Editing a nanobody against a Leptonema illini nucleoside phosphorylase

A tryptophan sits on a strand of the pyrimidine/purine nucleoside phosphorylase from Leptonema illini, with a tyrosine and several charged residues nearby. This patch is the target of a 124-residue nanobody. All structures and outcomes here are computed rather than measured, and real binding may differ.

Target sequence: MEHFDNVRLVPKANIYDGGKCVSHTFYSEDWKKKTAGVMFPATHHFNTEEPERMDVIEGQCRVRLAGETDWKEYQKGEFFDVPGHSSFDIEIIETMHYICHFG

Starting nanobody, the first working design: QVQLQESGGGLVQAGGSLKLSCTASGLTSTILSRGWFRQIARKKREFVASIHVSDGITNYLDSVKGRFIISRDDAKNTLYLQMNSLKPEDTAVYYCAALDVYDENGHNKSRIYWGQGTQVTVSS

The predicted pose of the binder on its target:
Amino acid sequence: MEHFDNVRLVPKANIYDGGKCVSHTFYSEDWKKKTAGVMFPATHHFNTEEPERMDVIEGQCRVRLAGETDWKEYQKGEFFDVPGHSSFDIEIIETMHYICHFG
Amino acid sequence: QVQLQESGGGLVQAGGSLKLSCTASGLTSTILSRGWFRQIARKKREFVASIHVSDGITNYLDSVKGRFIISRDDAKNTLYLQMNSLKPEDTAVYYCAALDVYDENGHNKSRIYWGQGTQVTVSS
Repeated sequence: MEHFDNVRLVPKANIYDGGKCVSHTFYSEDWKKKTAGVMFPATHHFNTEEPERMDVIEGQCRVRLAGETDWKEYQKGEFFDVPGHSSFDIEIIETMHYICHFG
Repeated sequence: QVQLQESGGGLVQAGGSLKLSCTASGLTSTILSRGWFRQIARKKREFVASIHVSDGITNYLDSVKGRFIISRDDAKNTLYLQMNSLKPEDTAVYYCAALDVYDENGHNKSRIYWGQGTQVTVSS
């Protein structure tokens, strides 16, 4: 995994689902929005405004996008894309570390 | 409300210099960074340089490193871009920008404020 240099990190964390998903927002050198986060074992539902790419850094999950009936599994080194103005369900099988890219 | 106004653009020969200014009003305490972007004809707006409000750390587009210098005068709410060793490839509309990051109902939200732009034309 590449690291991020010279980012603008927002100290206040984003906390979802009672602490089962926690992330920090940061902005890359060119002001692109990203989050670095952890999702613990649970099933989560998220809505999107901008398109998102979720890079799986560690762990394992399965994802079902809005309008789909089947779940797809993802693990370390894989990624999935979610359209903007949409949603997805995600089940965390092993605690997942991730990077989310917005836009 | 935040307003940004650029000045200092113009026509300059390759190898020459220009200094852009951006005056600001209405900046809030949630502005994290100020910067410059440019738009080359028929291309997307691209990042050029930024400076962090709190600690003054600067970032530059690789192709302008060593030639462009971002600076600020906090007392005048003015941001500058000193552009040296200009190349025809630097021809663009330059926009002053401010990155606002704020909390809304427990969520981190962001917004970029933009100026109107100033034309820089570098002739060969």

Numbering runs sequentially along each chain, without an antibody scheme. Every edit is in the binder, and each candidate is compared with the working design.

Does the His52→Phe/Ser110→Asp candidate hold the target more tightly?

Result: Seemingly not; its predicted grip loosens. In CDR2, Phe52 lies against target Arg8 as histidine does. In CDR3, Asp110 trades a hydrogen bond to target Tyr27 for a salt bridge with Lys33, close to the like-charged Glu50. Other binder contacts come and go, with Ser54 and Asp103 losing their bonds to the target, so neither edit can be singled out.

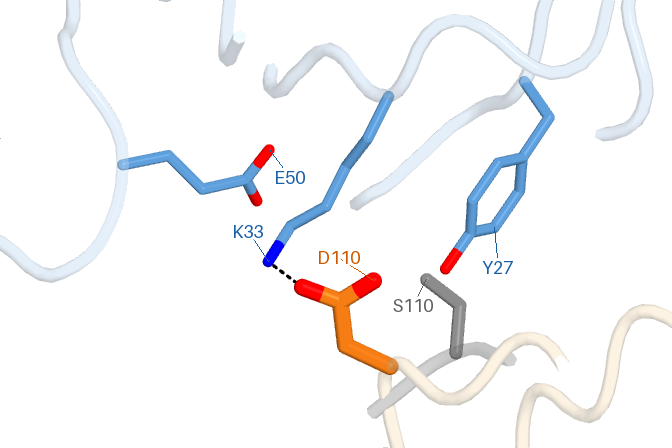
Ser110→Asp beside target Tyr27, Lys33 and Glu50, with the old side chain gray, the new one orange and the target blue. These views use one predicted model apiece and draw its polar contacts as dashes; the text counts only contacts that most of the models share.

Is binding increased, decreased or unchanged by Ser110→Val?

Result: Decreased, in the prediction. Serine touches and hydrogen-bonds to target Tyr27, whereas the valine candidate cannot be placed reliably. The position may prefer a polar side chain.

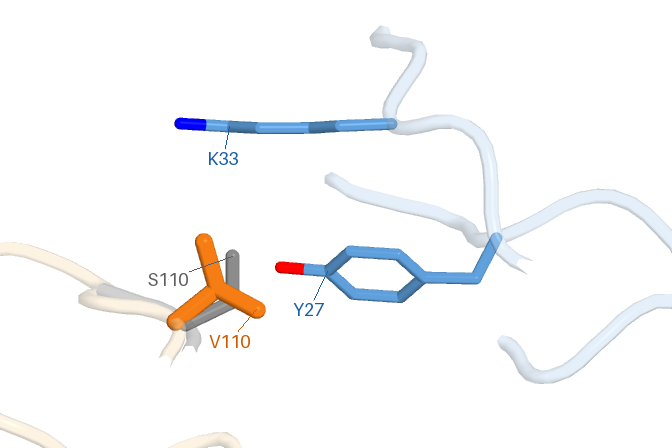
Ser110→Val near target Tyr27 and Lys33.

So if I introduce Gly35→Asp, does binding go down?

Result: Yes, it is predicted to drop sharply. This CDR1 glycine only grazes target Trp31, and aspartate leaves the binding mode uncertain. A side chain here probably intrudes on space the tryptophan needs.

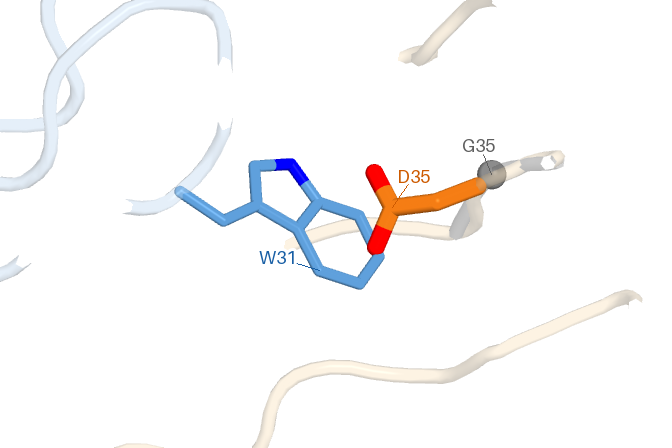
Gly35→Asp laid onto the earlier design's pose, beside target Trp31.

Can Ser110→Pro be regarded as beneficial for engaging the target?

Result: No, it is predicted to be highly detrimental, and no dependable complex emerges. Proline, like valine, offers target Tyr27 no polar group, and it may also distort the CDR3 backbone.

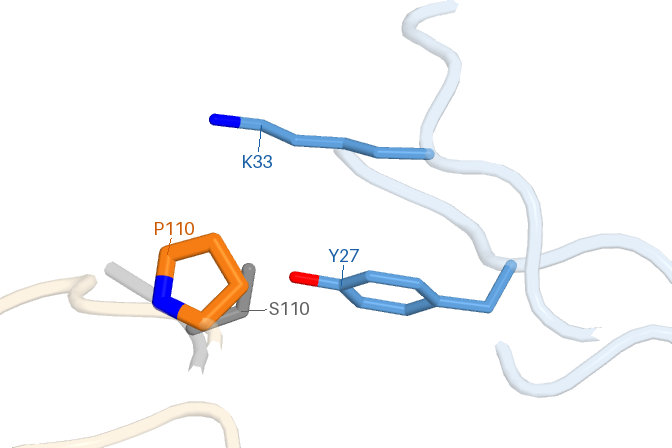
Ser110→Pro near target Tyr27 and Lys33.

Suppose Leu99→Gln were present. Would the nanobody become a poorer binder?

Result: No, it is expected to be about as good as before. In CDR3, glutamine rests against target Tyr27 and Trp31 just as leucine does, and the backbone of binder Leu32 gains a hydrogen bond to target Arg8. Size may matter more than polarity here. The working design keeps leucine.

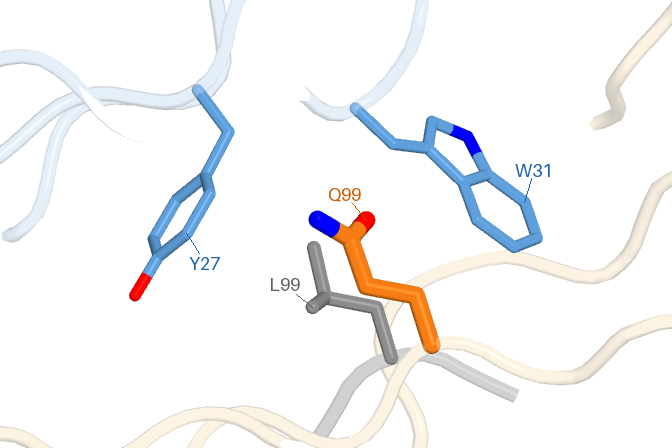
Leu99→Gln beside target Tyr27 and Trp31.

Does the Asp103→Glu/Asn108→Arg candidate grip the target more firmly?

Result: Seemingly not; the modelled grip weakens. Both CDR3 replacements preserve the old bonds: Glu103 pairs with target Lys12, and Arg108 hydrogen-bonds to Asn14 and the Lys12 backbone. Arginine also reaches target Val10 and Thr25, and binder Lys109 gains a salt bridge with target Glu49. These contacts do not explain the decline.

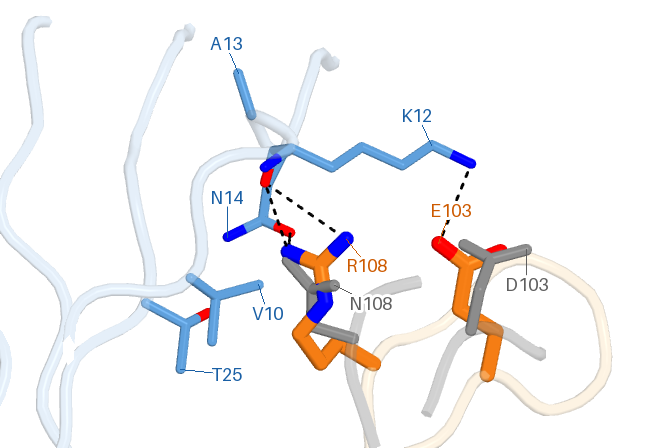
Asp103→Glu/Asn108→Arg with target Val10, Lys12, Asn14 and Thr25.

How should the effect of Ala98→Thr/Ile112→Trp on binding be classified?

Result: As a large predicted decrease. In the working design's CDR3, Ala98 brushes target Trp31 and Ile112 presses against it. With both enlarged, the model finds no convincing fit. Crowding is plausible, though either edit could be responsible.

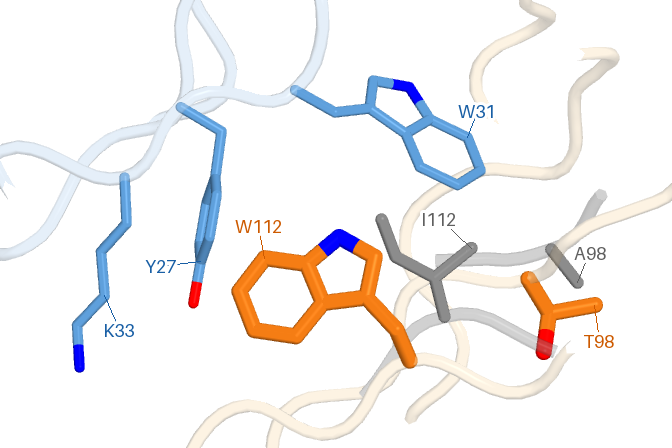
Ala98→Thr/Ile112→Trp near target Tyr27, Trp31 and Lys33.

If I introduce Ser33→Thr/Leu99→Tyr, does binding fall?

Result: Yes, steeply, according to the model. Ser33 in CDR1 and Leu99 both flank target Trp31, and their replacements leave the complex poorly defined. The tolerance of glutamine at 99 may not extend to a bulky ring, or threonine's extra methyl may be in the way.

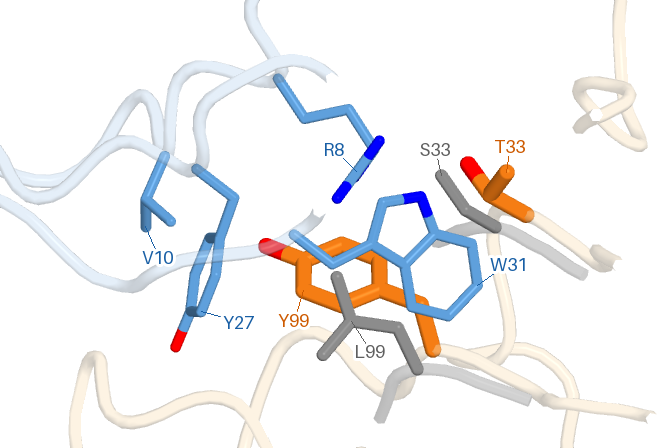
Ser33→Thr/Leu99→Tyr near target Arg8, Val10, Tyr27 and Trp31.

Can Asn59→Tyr/Asn108→Tyr be counted as helpful?

Result: No, the pair is predicted to harm binding. Asn59 in CDR2 leans on target Glu29, while Asn108 bonds to target Asn14 and the Lys12 backbone. The tyrosines yield no trustworthy arrangement, perhaps because a rigid ring cannot reproduce those bonds.

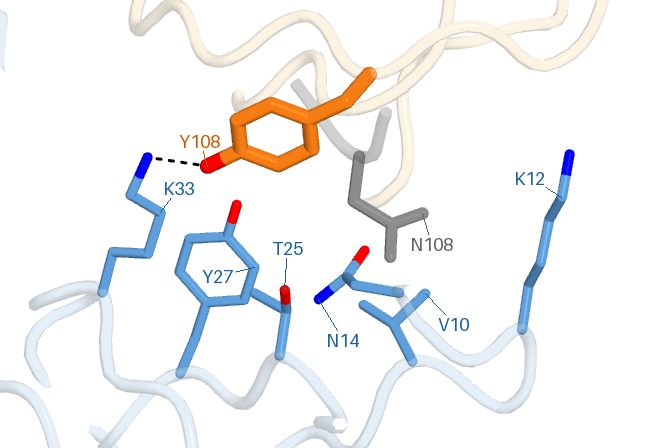
Asn108→Tyr near target Lys12, Asn14, Thr25 and Tyr27.

Suppose Ala97→Phe were present. Would binding suffer?

Result: Yes, this is expected to be a much poorer binder. Ala97, at the base of CDR3, touches target Trp31, and with phenylalanine the nanobody finds no settled position. The new ring likely takes up the tryptophan's room.

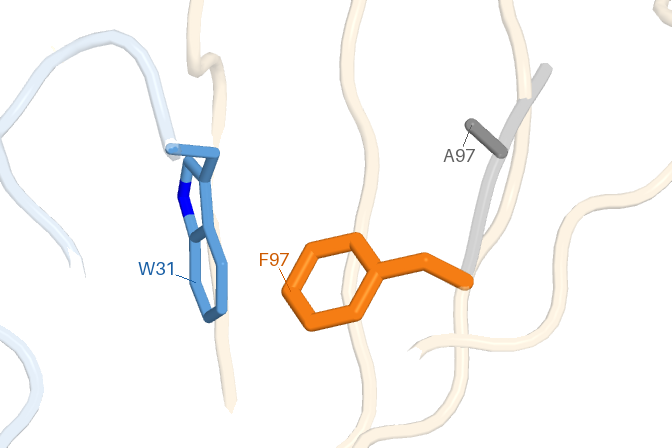
Ala97→Phe beside target Trp31.

Does the Gly106→Phe candidate hold on more tightly?

Result: Seemingly not; its computed hold slackens. This CDR3 glycine skims target Lys12, and phenylalanine only skims Asn14, although the backbone of binder Asn108 gains a hydrogen bond to target Lys33. The ring adds little contact, and the loop may need glycine's flexibility.

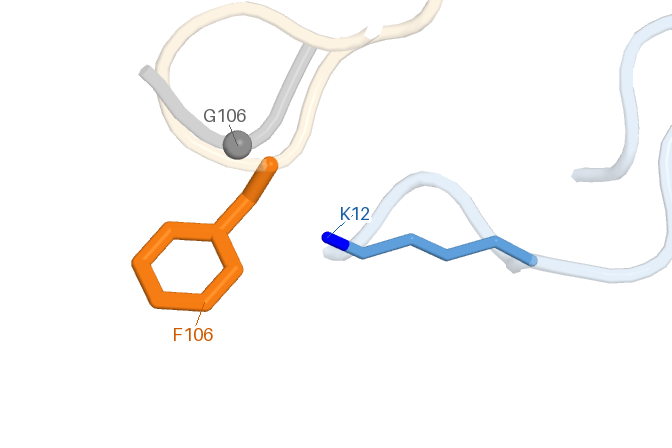
Gly106→Phe near target Lys12.

Does His52→Tyr/Asp103→Tyr increase binding, decrease it or leave it unchanged?

Result: Predicted binding increases greatly, and this becomes the working design. Tyr52 keeps the contact with target Arg8. Tyr103 gives up the salt bridge to target Lys12, instead lying along that lysine and hydrogen-bonding to the Ala13 backbone. Binder Gly106 forms a backbone-to-backbone hydrogen bond with target Ile15, binder Leu32 meets target Tyr27, and binder Ser33 bonds to target Trp31. Aromatic rings suit long, positively charged side chains, which may help at both positions, but the credit cannot be divided.

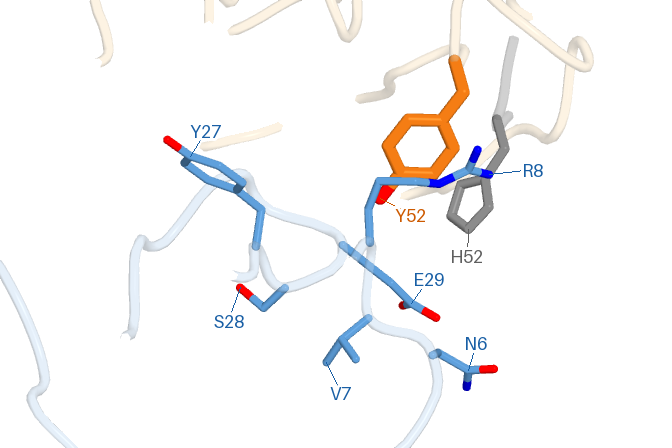
His52→Tyr with target Asn6, Arg8, Tyr27 and Glu29.

So if I now introduce Asn59→Ile/Asn108→Asp, does binding go down?

Result: Yes, the model has it dropping heavily. Ile59 still touches target Glu29, but Asp108 abandons target Lys12 and Asn14 for Thr25 and Lys33. The new contacts of binder Leu32 and Ser33 vanish, as does the hydrogen bond from Tyr103. Aspartate's side chain cannot donate hydrogen bonds as asparagine's does, which may unseat the loop.

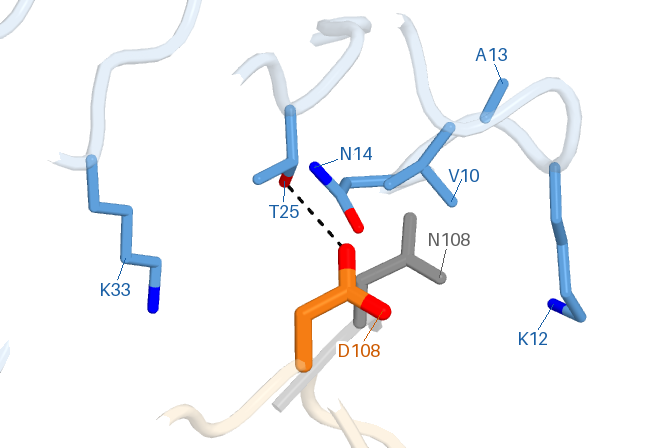
Asn108→Asp with target Lys12, Asn14, Thr25 and Lys33.

Can His107→Gly be regarded as beneficial?

Result: Yes, it is predicted to help, and it joins the working design. Histidine in CDR3 rests on target Tyr16, whereas glycine only just reaches Asn14 and Tyr16. Reduced contact does not explain a gain; possibly glycine lets the loop sit against this strand with less strain.

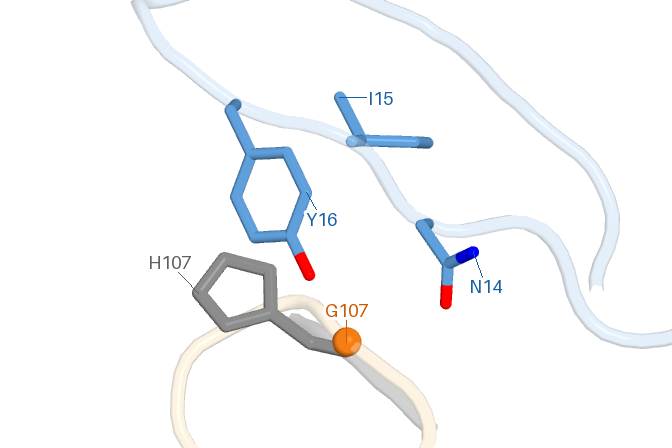
His107→Gly beside target Asn14, Ile15 and Tyr16.

Suppose Ser33→Ala/Ser110→Asp were present. Would this be a poorer binder?

Result: No, a better one by prediction, and both edits are carried forward. Ala33 loses a hydrogen bond to target Trp31 but stays against its ring. Ser110 by now merely touches target Tyr27; Asp110 hydrogen-bonds to it and forms a salt bridge with Lys33, despite nearby Glu50. In the weaker His52→Phe/Ser110→Asp candidate, aspartate lacks that Tyr27 bond, so its value may depend on the surrounding residues.

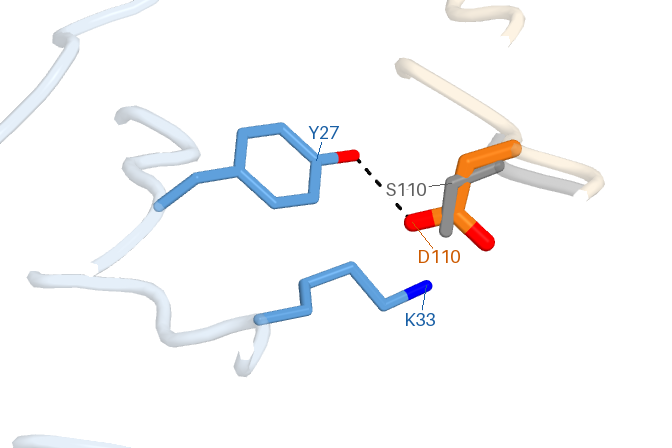
Ser110→Asp beside target Tyr27 and Lys33.

Does the Gly35→Leu/Asn108→Leu candidate cling more tightly?

Result: Seemingly not; its predicted grip loosens greatly. Leu35 now presses on target Trp31. Leu108 meets target Val10 and Thr25 but keeps only the backbone hydrogen bond to Asn14. Despite a few new contacts elsewhere, binder Leu32 and Tyr52 both leave target Arg8. Filling the space beside the tryptophan may shift the nanobody, though the lost asparagine bonds could matter as much.

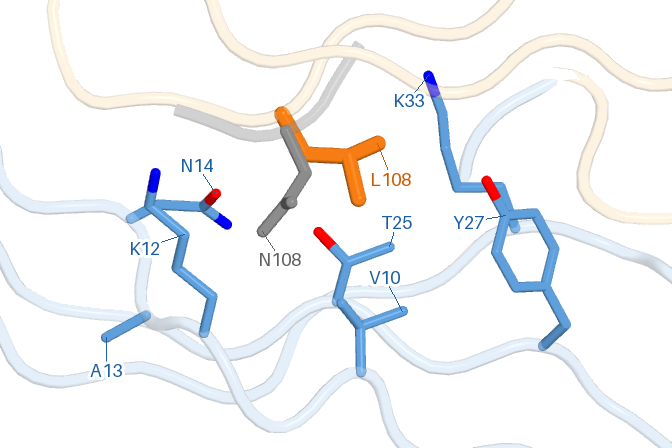
Asn108→Leu with target Val10, Lys12, Asn14 and Thr25.

Is binding raised, lowered or unchanged by Tyr52→Leu/Gly106→Phe?

Result: Greatly lowered, in the model. Leu52 hardly reaches target Arg8, and binder Phe47 loses target Glu29, while Phe106 retains the backbone bond to target Ile15. Losing the ring against arginine is a plausible cost, but Gly106→Phe is also unfavorable alone in the starting design.

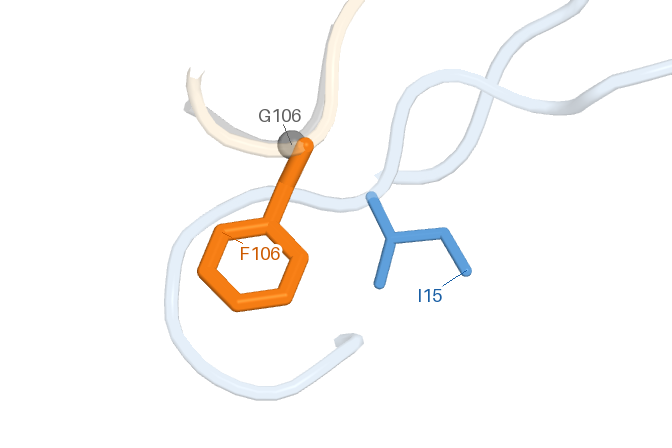
Gly106→Phe beside target Ile15.

And if I introduce Asp55→Lys/Val101→Ala, does binding go down?

Result: Yes, a large drop is predicted. Asp55 in CDR2 forms a salt bridge with target Arg8, whereas lysine, which shares arginine's charge, finds no lasting partner. In CDR3, alanine loses most of valine's contact with target Tyr27. Either loss could contribute.

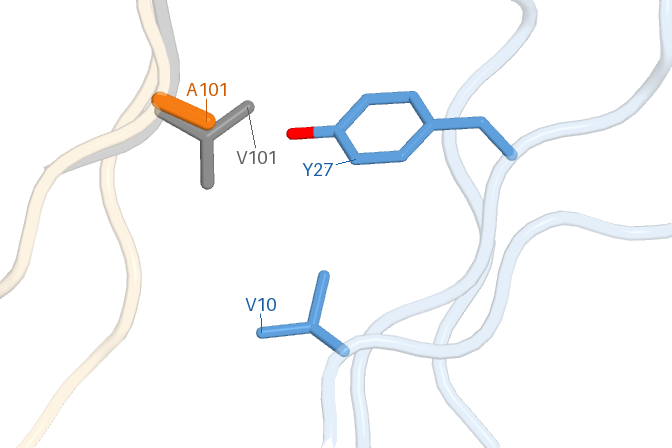
Val101→Ala near target Val10 and Tyr27.

The best design overall carries Ser33→Ala/His52→Tyr/Asp103→Tyr/His107→Gly/Ser110→Asp. It is predicted to bind far better than the starting nanobody, with a confidently modelled interface.

Final sequence: QVQLQESGGGLVQAGGSLKLSCTASGLTSTILARGWFRQIARKKREFVASIYVSDGITNYLDSVKGRFIISRDDAKNTLYLQMNSLKPEDTAVYYCAALDVYYENGGNKDRIYWGQGTQVTVSS

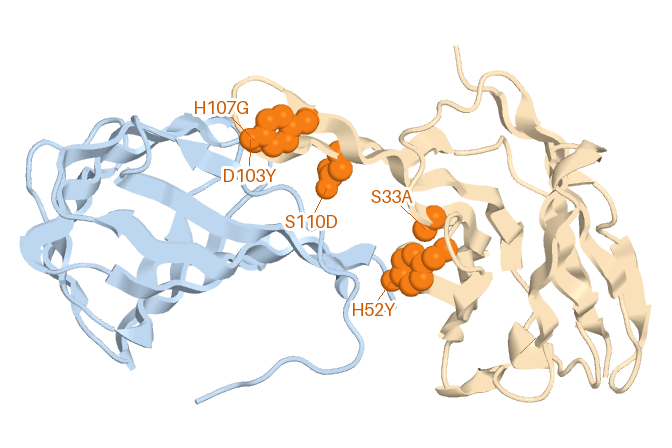
The final complex, with the target pale blue, the binder pale orange and the side chains that differ from the start as orange spheres.

What, then, does this target want from a binder? The predictions favor room for its Trp31, with small binder residues at 33, 35 and 97 and a lining of Phe37, Ser50, Leu99 and Ile112. Target Tyr27 is covered by binder Leu32, Val101 and a medium-sized residue at 99, and target Arg8 is met by binder Tyr52 and the negative Asp55. Along target Lys12 to Ile15, the favored CDR3 has tyrosine at 103, glycines at 106 and 107, and a hydrogen-bonding asparagine at 108. Position 110 suits a small polar residue, with aspartate in the best design reaching both target Tyr27 and Lys33.

The predictions argue against added bulk around target Trp31, valine or proline at binder position 110, and phenylalanine at 106. Replacing binder Asn108 or putting a positive charge at 55 also looks risky, although those edits appear only in pairs.